A leucine, next to a proline and surrounded by charged side chains, lay in a mostly helical patch of the target, a DUF2203 domain-containing protein from a Gemmatimonadota bacterium.

Target sequence: MTRKSDVRFFTVEEANRTLPLVSRIMADIVEENDRLQELLPTLKEARMRARRNPAASEELEVLRADVATISARLEGYLKELGQIGCVFKGPQGLVDFYSMREGRPIYLCWRYGEDQVRYWHELNGGFSGRLELESELMTSS

Starting sequence of the 64-residue minibinder: SSREELREALREFIEALIKNGKIEGLRVLRRILERFREAARKNGSEYDSILRLLERLYEVLSRQ

All structures and all gains or losses in binding were computed predictions, and none was checked by experiment. Each mutant was compared with the parent sequence, meaning the best design up to that point.

## Mutant 1: V60I

Val60 lay in helix 3 of the starting binder, which could not be placed reliably on the target. With isoleucine there, the design was far superior by the score and became the parent sequence. Ile60 rested against the target's Leu21 and Arg24, suggesting that one extra carbon helped to seat the helix on a nonpolar patch.

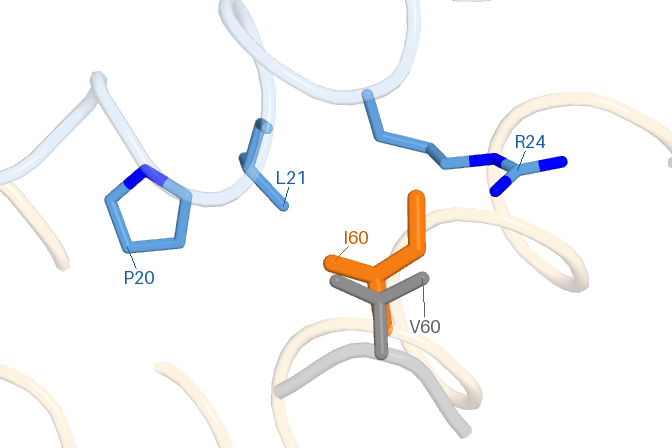
V60I near target Pro20, Leu21 and Arg24, with the old side chain in gray, the new one in orange and target residues in blue. Here and below, any dashes link polar atoms that lie close in one sampled model; a bond that most other predictions lack is treated as absent in the text.

## Mutant 2: L10E

Leu10, in binder helix 1, lay against target Gln83. Its replacement by glutamate proved far inferior by the score and was discarded. Glu10 only grazed Gln83, and a charged group probably made a poor replacement for leucine's nonpolar packing.

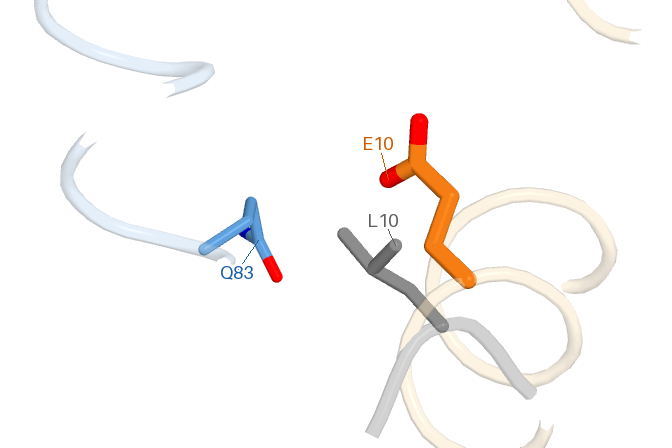
L10E beside target Gln83.

## Mutant 3: L57A

This substitution shortened Leu57, a helix 3 residue in contact with target Leu21. The mutant was superior by the score and was carried forward. Ala57 still met Leu21, so a methyl group apparently sufficed where the larger leucine may have crowded the interface.

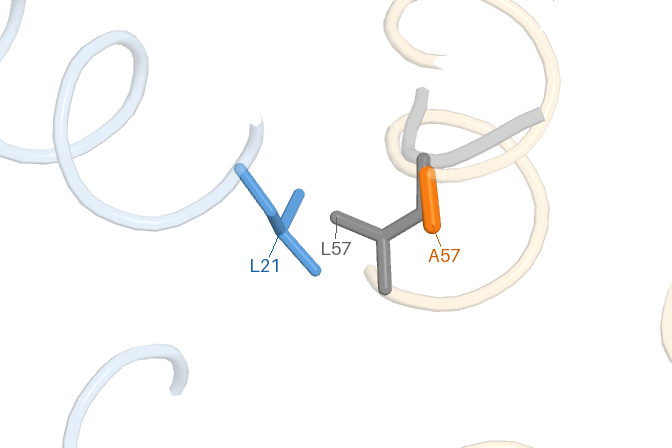
L57A beside target Leu21.

## Mutant 4: E15D

Glu15 of helix 1, which formed a salt bridge with target Arg8, was changed to aspartate. The score was essentially unchanged, and the parent sequence stood. Asp15 kept the bridge, suggesting that either length of acidic side chain could reach the arginine.

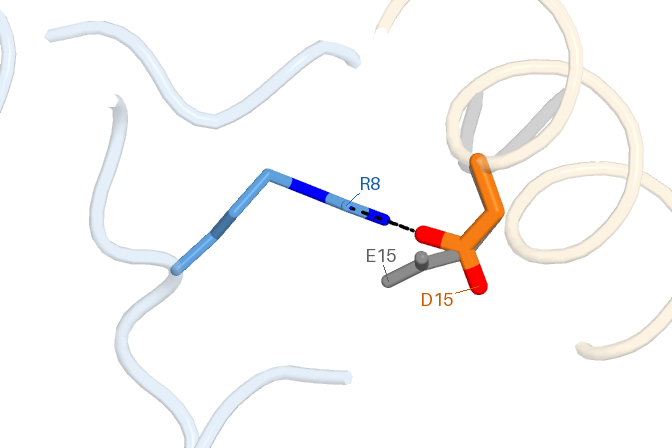
E15D beside target Arg8.

## Mutant 5: E8A

Alanine replaced the binder's Glu8, a helix 1 residue without a lasting target contact. Mutant and parent were comparable by the score, so Glu8 stayed. Ala8 likewise made no persistent contact, as expected of a position outside the interface.

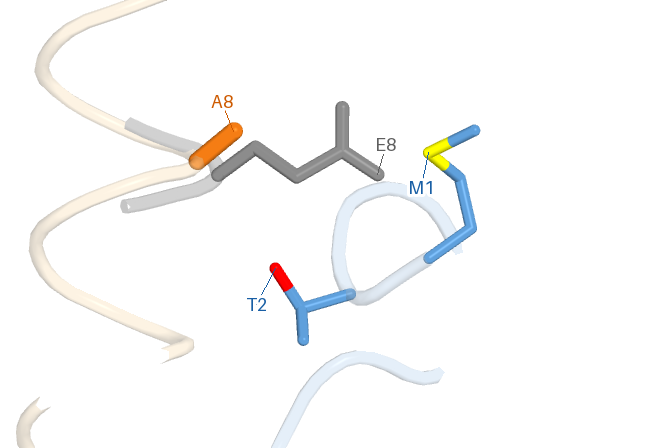
E8A with target Met1 and Thr2.

## Mutant 6: L61V

Leu61 in helix 3 only brushed target Pro20. By the score, valine here was far inferior, and it was rejected. Val61 had no stable target contact; elsewhere, binder Ile14 lost its packing against target Arg8 while binder Ile18 met target Thr18. These changes in helix 1 suggested that the shorter, branched side chain altered the seating of the whole binder.

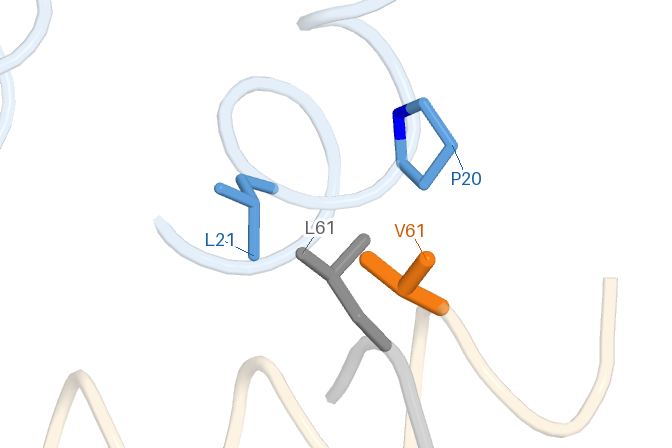
L61V near target Pro20 and Leu21.

## Mutant 7: Q64I

The binder's terminal Gln64, which leaned on target Pro20, became isoleucine. This made little difference to the score and was not retained. Ile64 lay against the same proline, so greater hydrophobicity seemed to add little at the chain end.

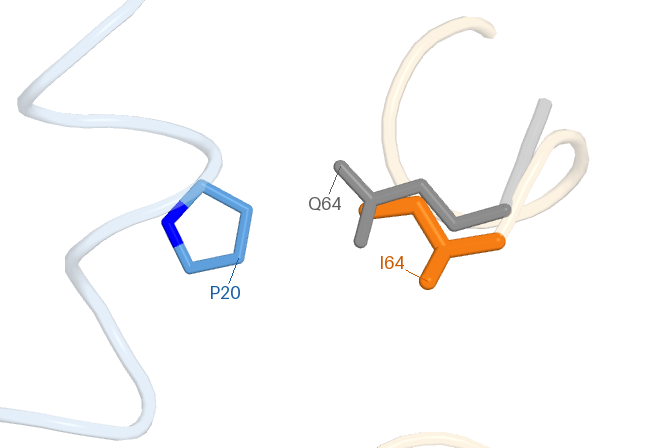
Q64I beside target Pro20.

## Mutant 8: R11K

Arg11 of helix 1 made glancing contact with the target's Arg3 and Arg8. Lysine scored about level with it, leaving the parent sequence in place. Lys11 had no sustained contact with the target, implying that those marginal contacts mattered little.

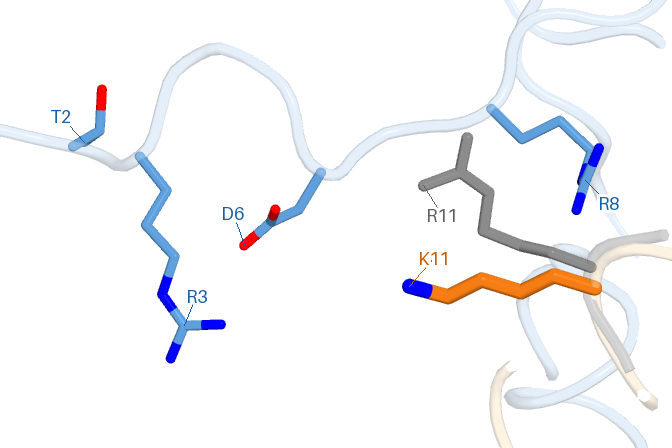
R11K with target Thr2, Arg3, Asp6 and Arg8.

## Mutant 9: I18A

Ile18 in helix 1 pressed against target Glu14, and its backbone formed a hydrogen bond with target Arg17. The alanine mutant, superior by the score, became the new parent sequence. Ala18 preserved both interactions, and binder Leu17 now reached target Thr18 and Leu21. Binder Ile14 lost contact with target Arg8, and one like-charge pairing replaced another as binder Arg56 drew away from target Arg24 and binder Lys19 approached target Arg8. Removing bulk probably let this part of helix 1 settle closer.

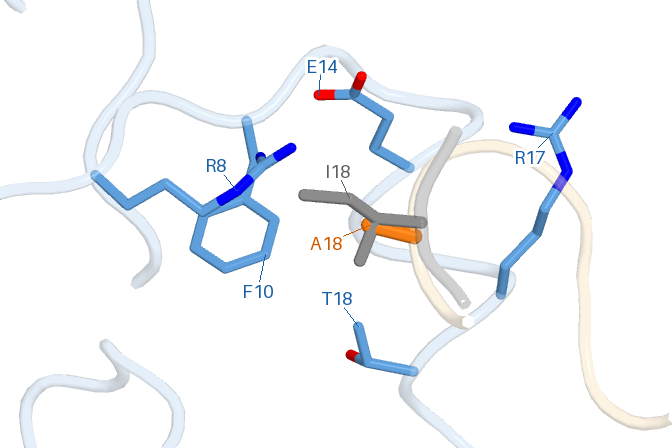
I18A among target Arg8, Phe10, Glu14, Arg17 and Thr18.

## Mutant 10: D48N

Asp48, in a binder loop, had no regular contact with the target. Asparagine was inferior by the score and was dropped. Asn48 made no such contact either, so the interface contacts did not explain the result.

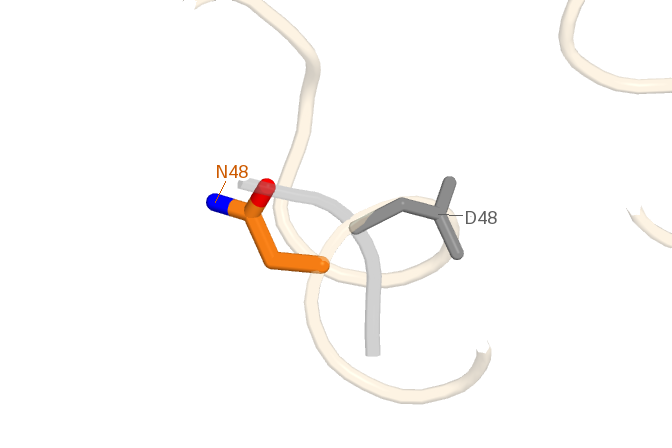
D48N, with no target residue near enough to be shown.

## Mutant 11: A18W

Tryptophan replaced binder Ala18, which touched target Glu14 and hydrogen-bonded through its backbone to target Arg17. The result was far inferior by the score, and alanine remained. The binder could no longer be placed with confidence, plausibly because the large indole ring did not fit between helix 1 and the target.

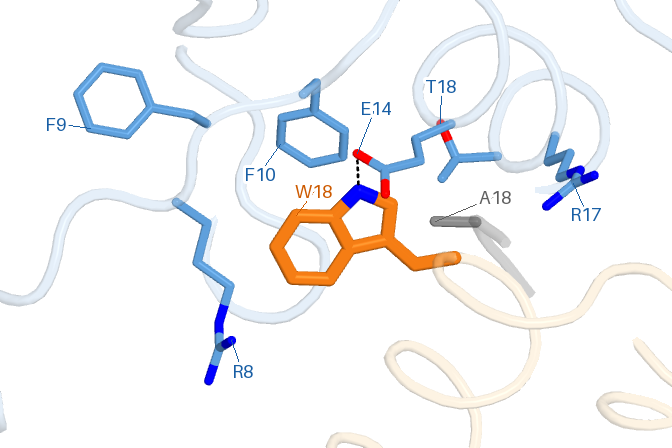
A18W with target Arg8, Phe9, Phe10, Glu14, Arg17 and Thr18.

## Mutant 12: E15D

Binder Glu15, still paired with target Arg8, was again changed to aspartate, now in the presence of Ala18. The score hardly moved, and glutamate was kept. Asp15 maintained the salt bridge, and binder Ile14 regained contact with Arg8. Binder Lys19 lost both its bridge to target Glu14 and its proximity to the like-charged Arg8, so gains and losses may have cancelled.

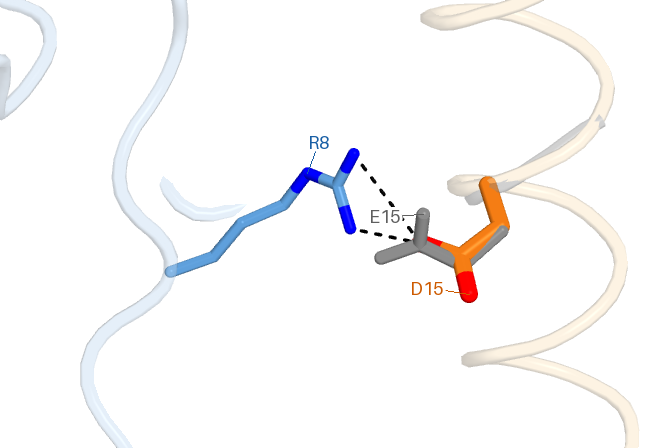
E15D next to target Arg8.

## Mutant 13: A18E

This substitution put glutamate in place of binder Ala18, the neighbor of target Glu14 and Arg17. Far inferior by the score, the mutant was set aside. No reliable binding arrangement emerged. Repulsion from Glu14 may have contributed, but size offered the broader explanation, since alanine had also outscored isoleucine and tryptophan.

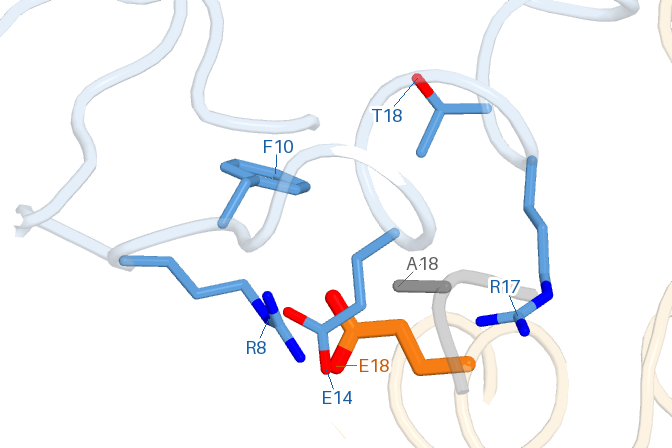
A18E superimposed on the parent's pose, with target Arg8, Phe10, Glu14, Arg17 and Thr18.

## Mutant 14: I50W

Ile50 of helix 3, in faint contact with target Gln83, was enlarged to tryptophan. The mutant was far inferior by the score and went no further. Trp50 packed against Gln83 and binder Lys19 against target Glu14, but binder Ser49 lost its hydrogen bond to Gln83. The binder's Leu17 and Leu61 also lost their packing with target Leu21 and Pro20, respectively. The ring probably gained its local contact by displacing the rest of the interface.

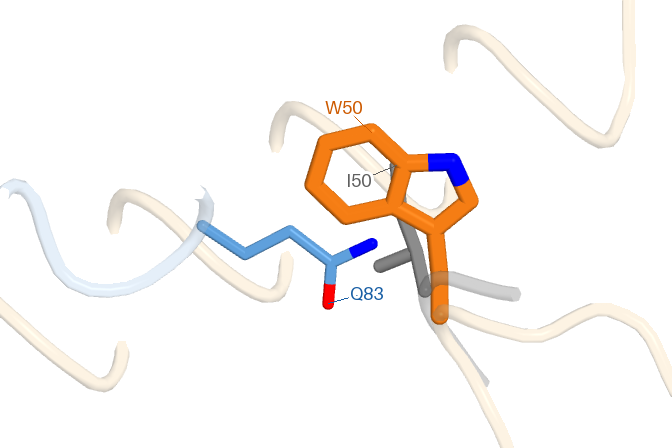
I50W beside target Gln83.

## Mutant 15: K19E

Lys19 of helix 1 formed a salt bridge with target Glu14, sat near target Arg8 and made a backbone hydrogen bond to target Arg17. Reversing its charge gave a design inferior by the score, so lysine stayed. Glu19 kept the hydrogen bond and bridged to Arg8, but now faced a like charge in Glu14. Binder Glu15 lost its own bridge to Arg8, and binder Leu61 its packing with target Pro20. The new glutamate may simply have competed for a partner that was already engaged.

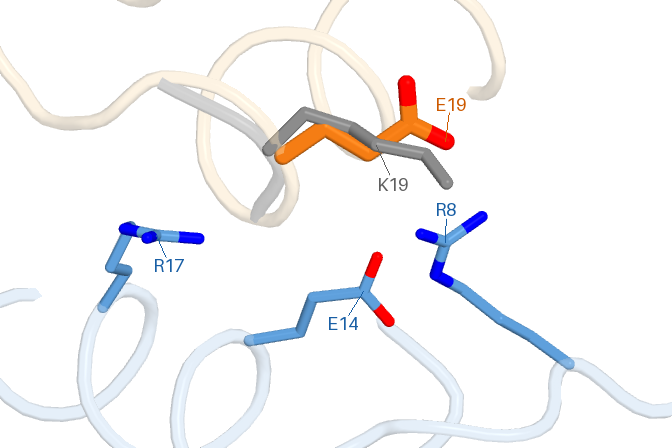
K19E among target Arg8, Glu14 and Arg17.

## Mutant 16: L10I

Binder Leu10, resting against target Gln83, was exchanged for its isomer, isoleucine. The score marked this mutant as far inferior, and leucine was retained. Ile10 still met Gln83, but binder Ser49 lost its hydrogen bond to that residue, and the binder's Leu17 and Arg56 ceased to pack against target Leu21 and Tyr77, respectively. Together with L10E, this suggested that the position depended on leucine's shape as well as its nonpolar character.

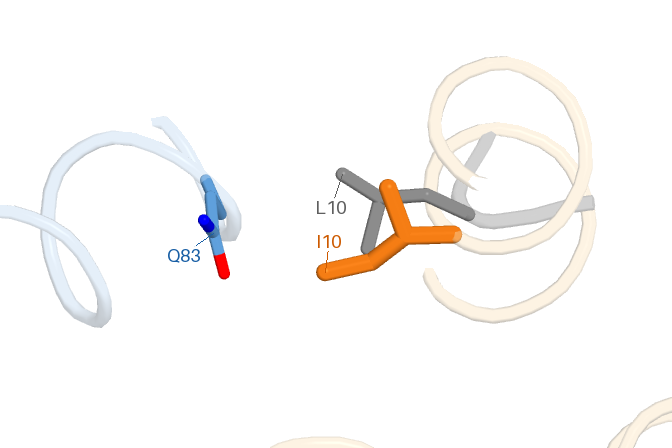
L10I beside target Gln83.

## What the predictions favored

The best design, I18A/L57A/V60I, was far superior to the start by the score and had a confidently predicted interface.

Final sequence: SSREELREALREFIEALAKNGKIEGLRVLRRILERFREAARKNGSEYDSILRLLERAYEILSRQ

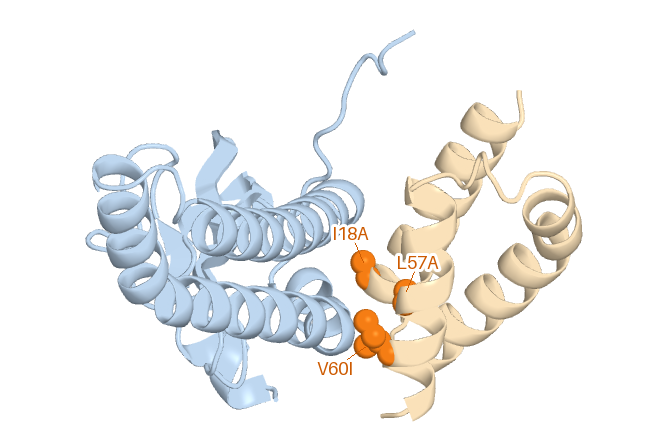
The final complex, with the target in pale blue, the binder in pale orange and side chains that differ from the start as orange spheres.

The predictions favored a nonpolar face, built from binder helices 1 and 3, in which Phe13, Leu17, Ala57, Ile60 and Leu61 gathered around target Leu21. Binder Leu61 and Gln64 covered target Pro20, while binder Leu10, Ile14 and Leu53 met the target helix bearing Gln83 and Ile84. Among the residues tried, the preferred ones were alanine at binder positions 18 and 57, isoleucine at 60, and leucine at 10 and 61.

Polar contacts bordered this face. The models favored an acidic residue at binder position 15 for target Arg8 and lysine at 19 for target Glu14. They also paired binder Arg56 with target Asp28 and Glu80, and binder Ser49 with target Gln83, although neither position was varied. Binder positions 8, 11 and 64 tolerated the substitutions tried. The predictions argued against added bulk at 18 or 50, glutamate at 10, 18 or 19, β-branched replacements for the leucines at 10 and 61, and asparagine at 48.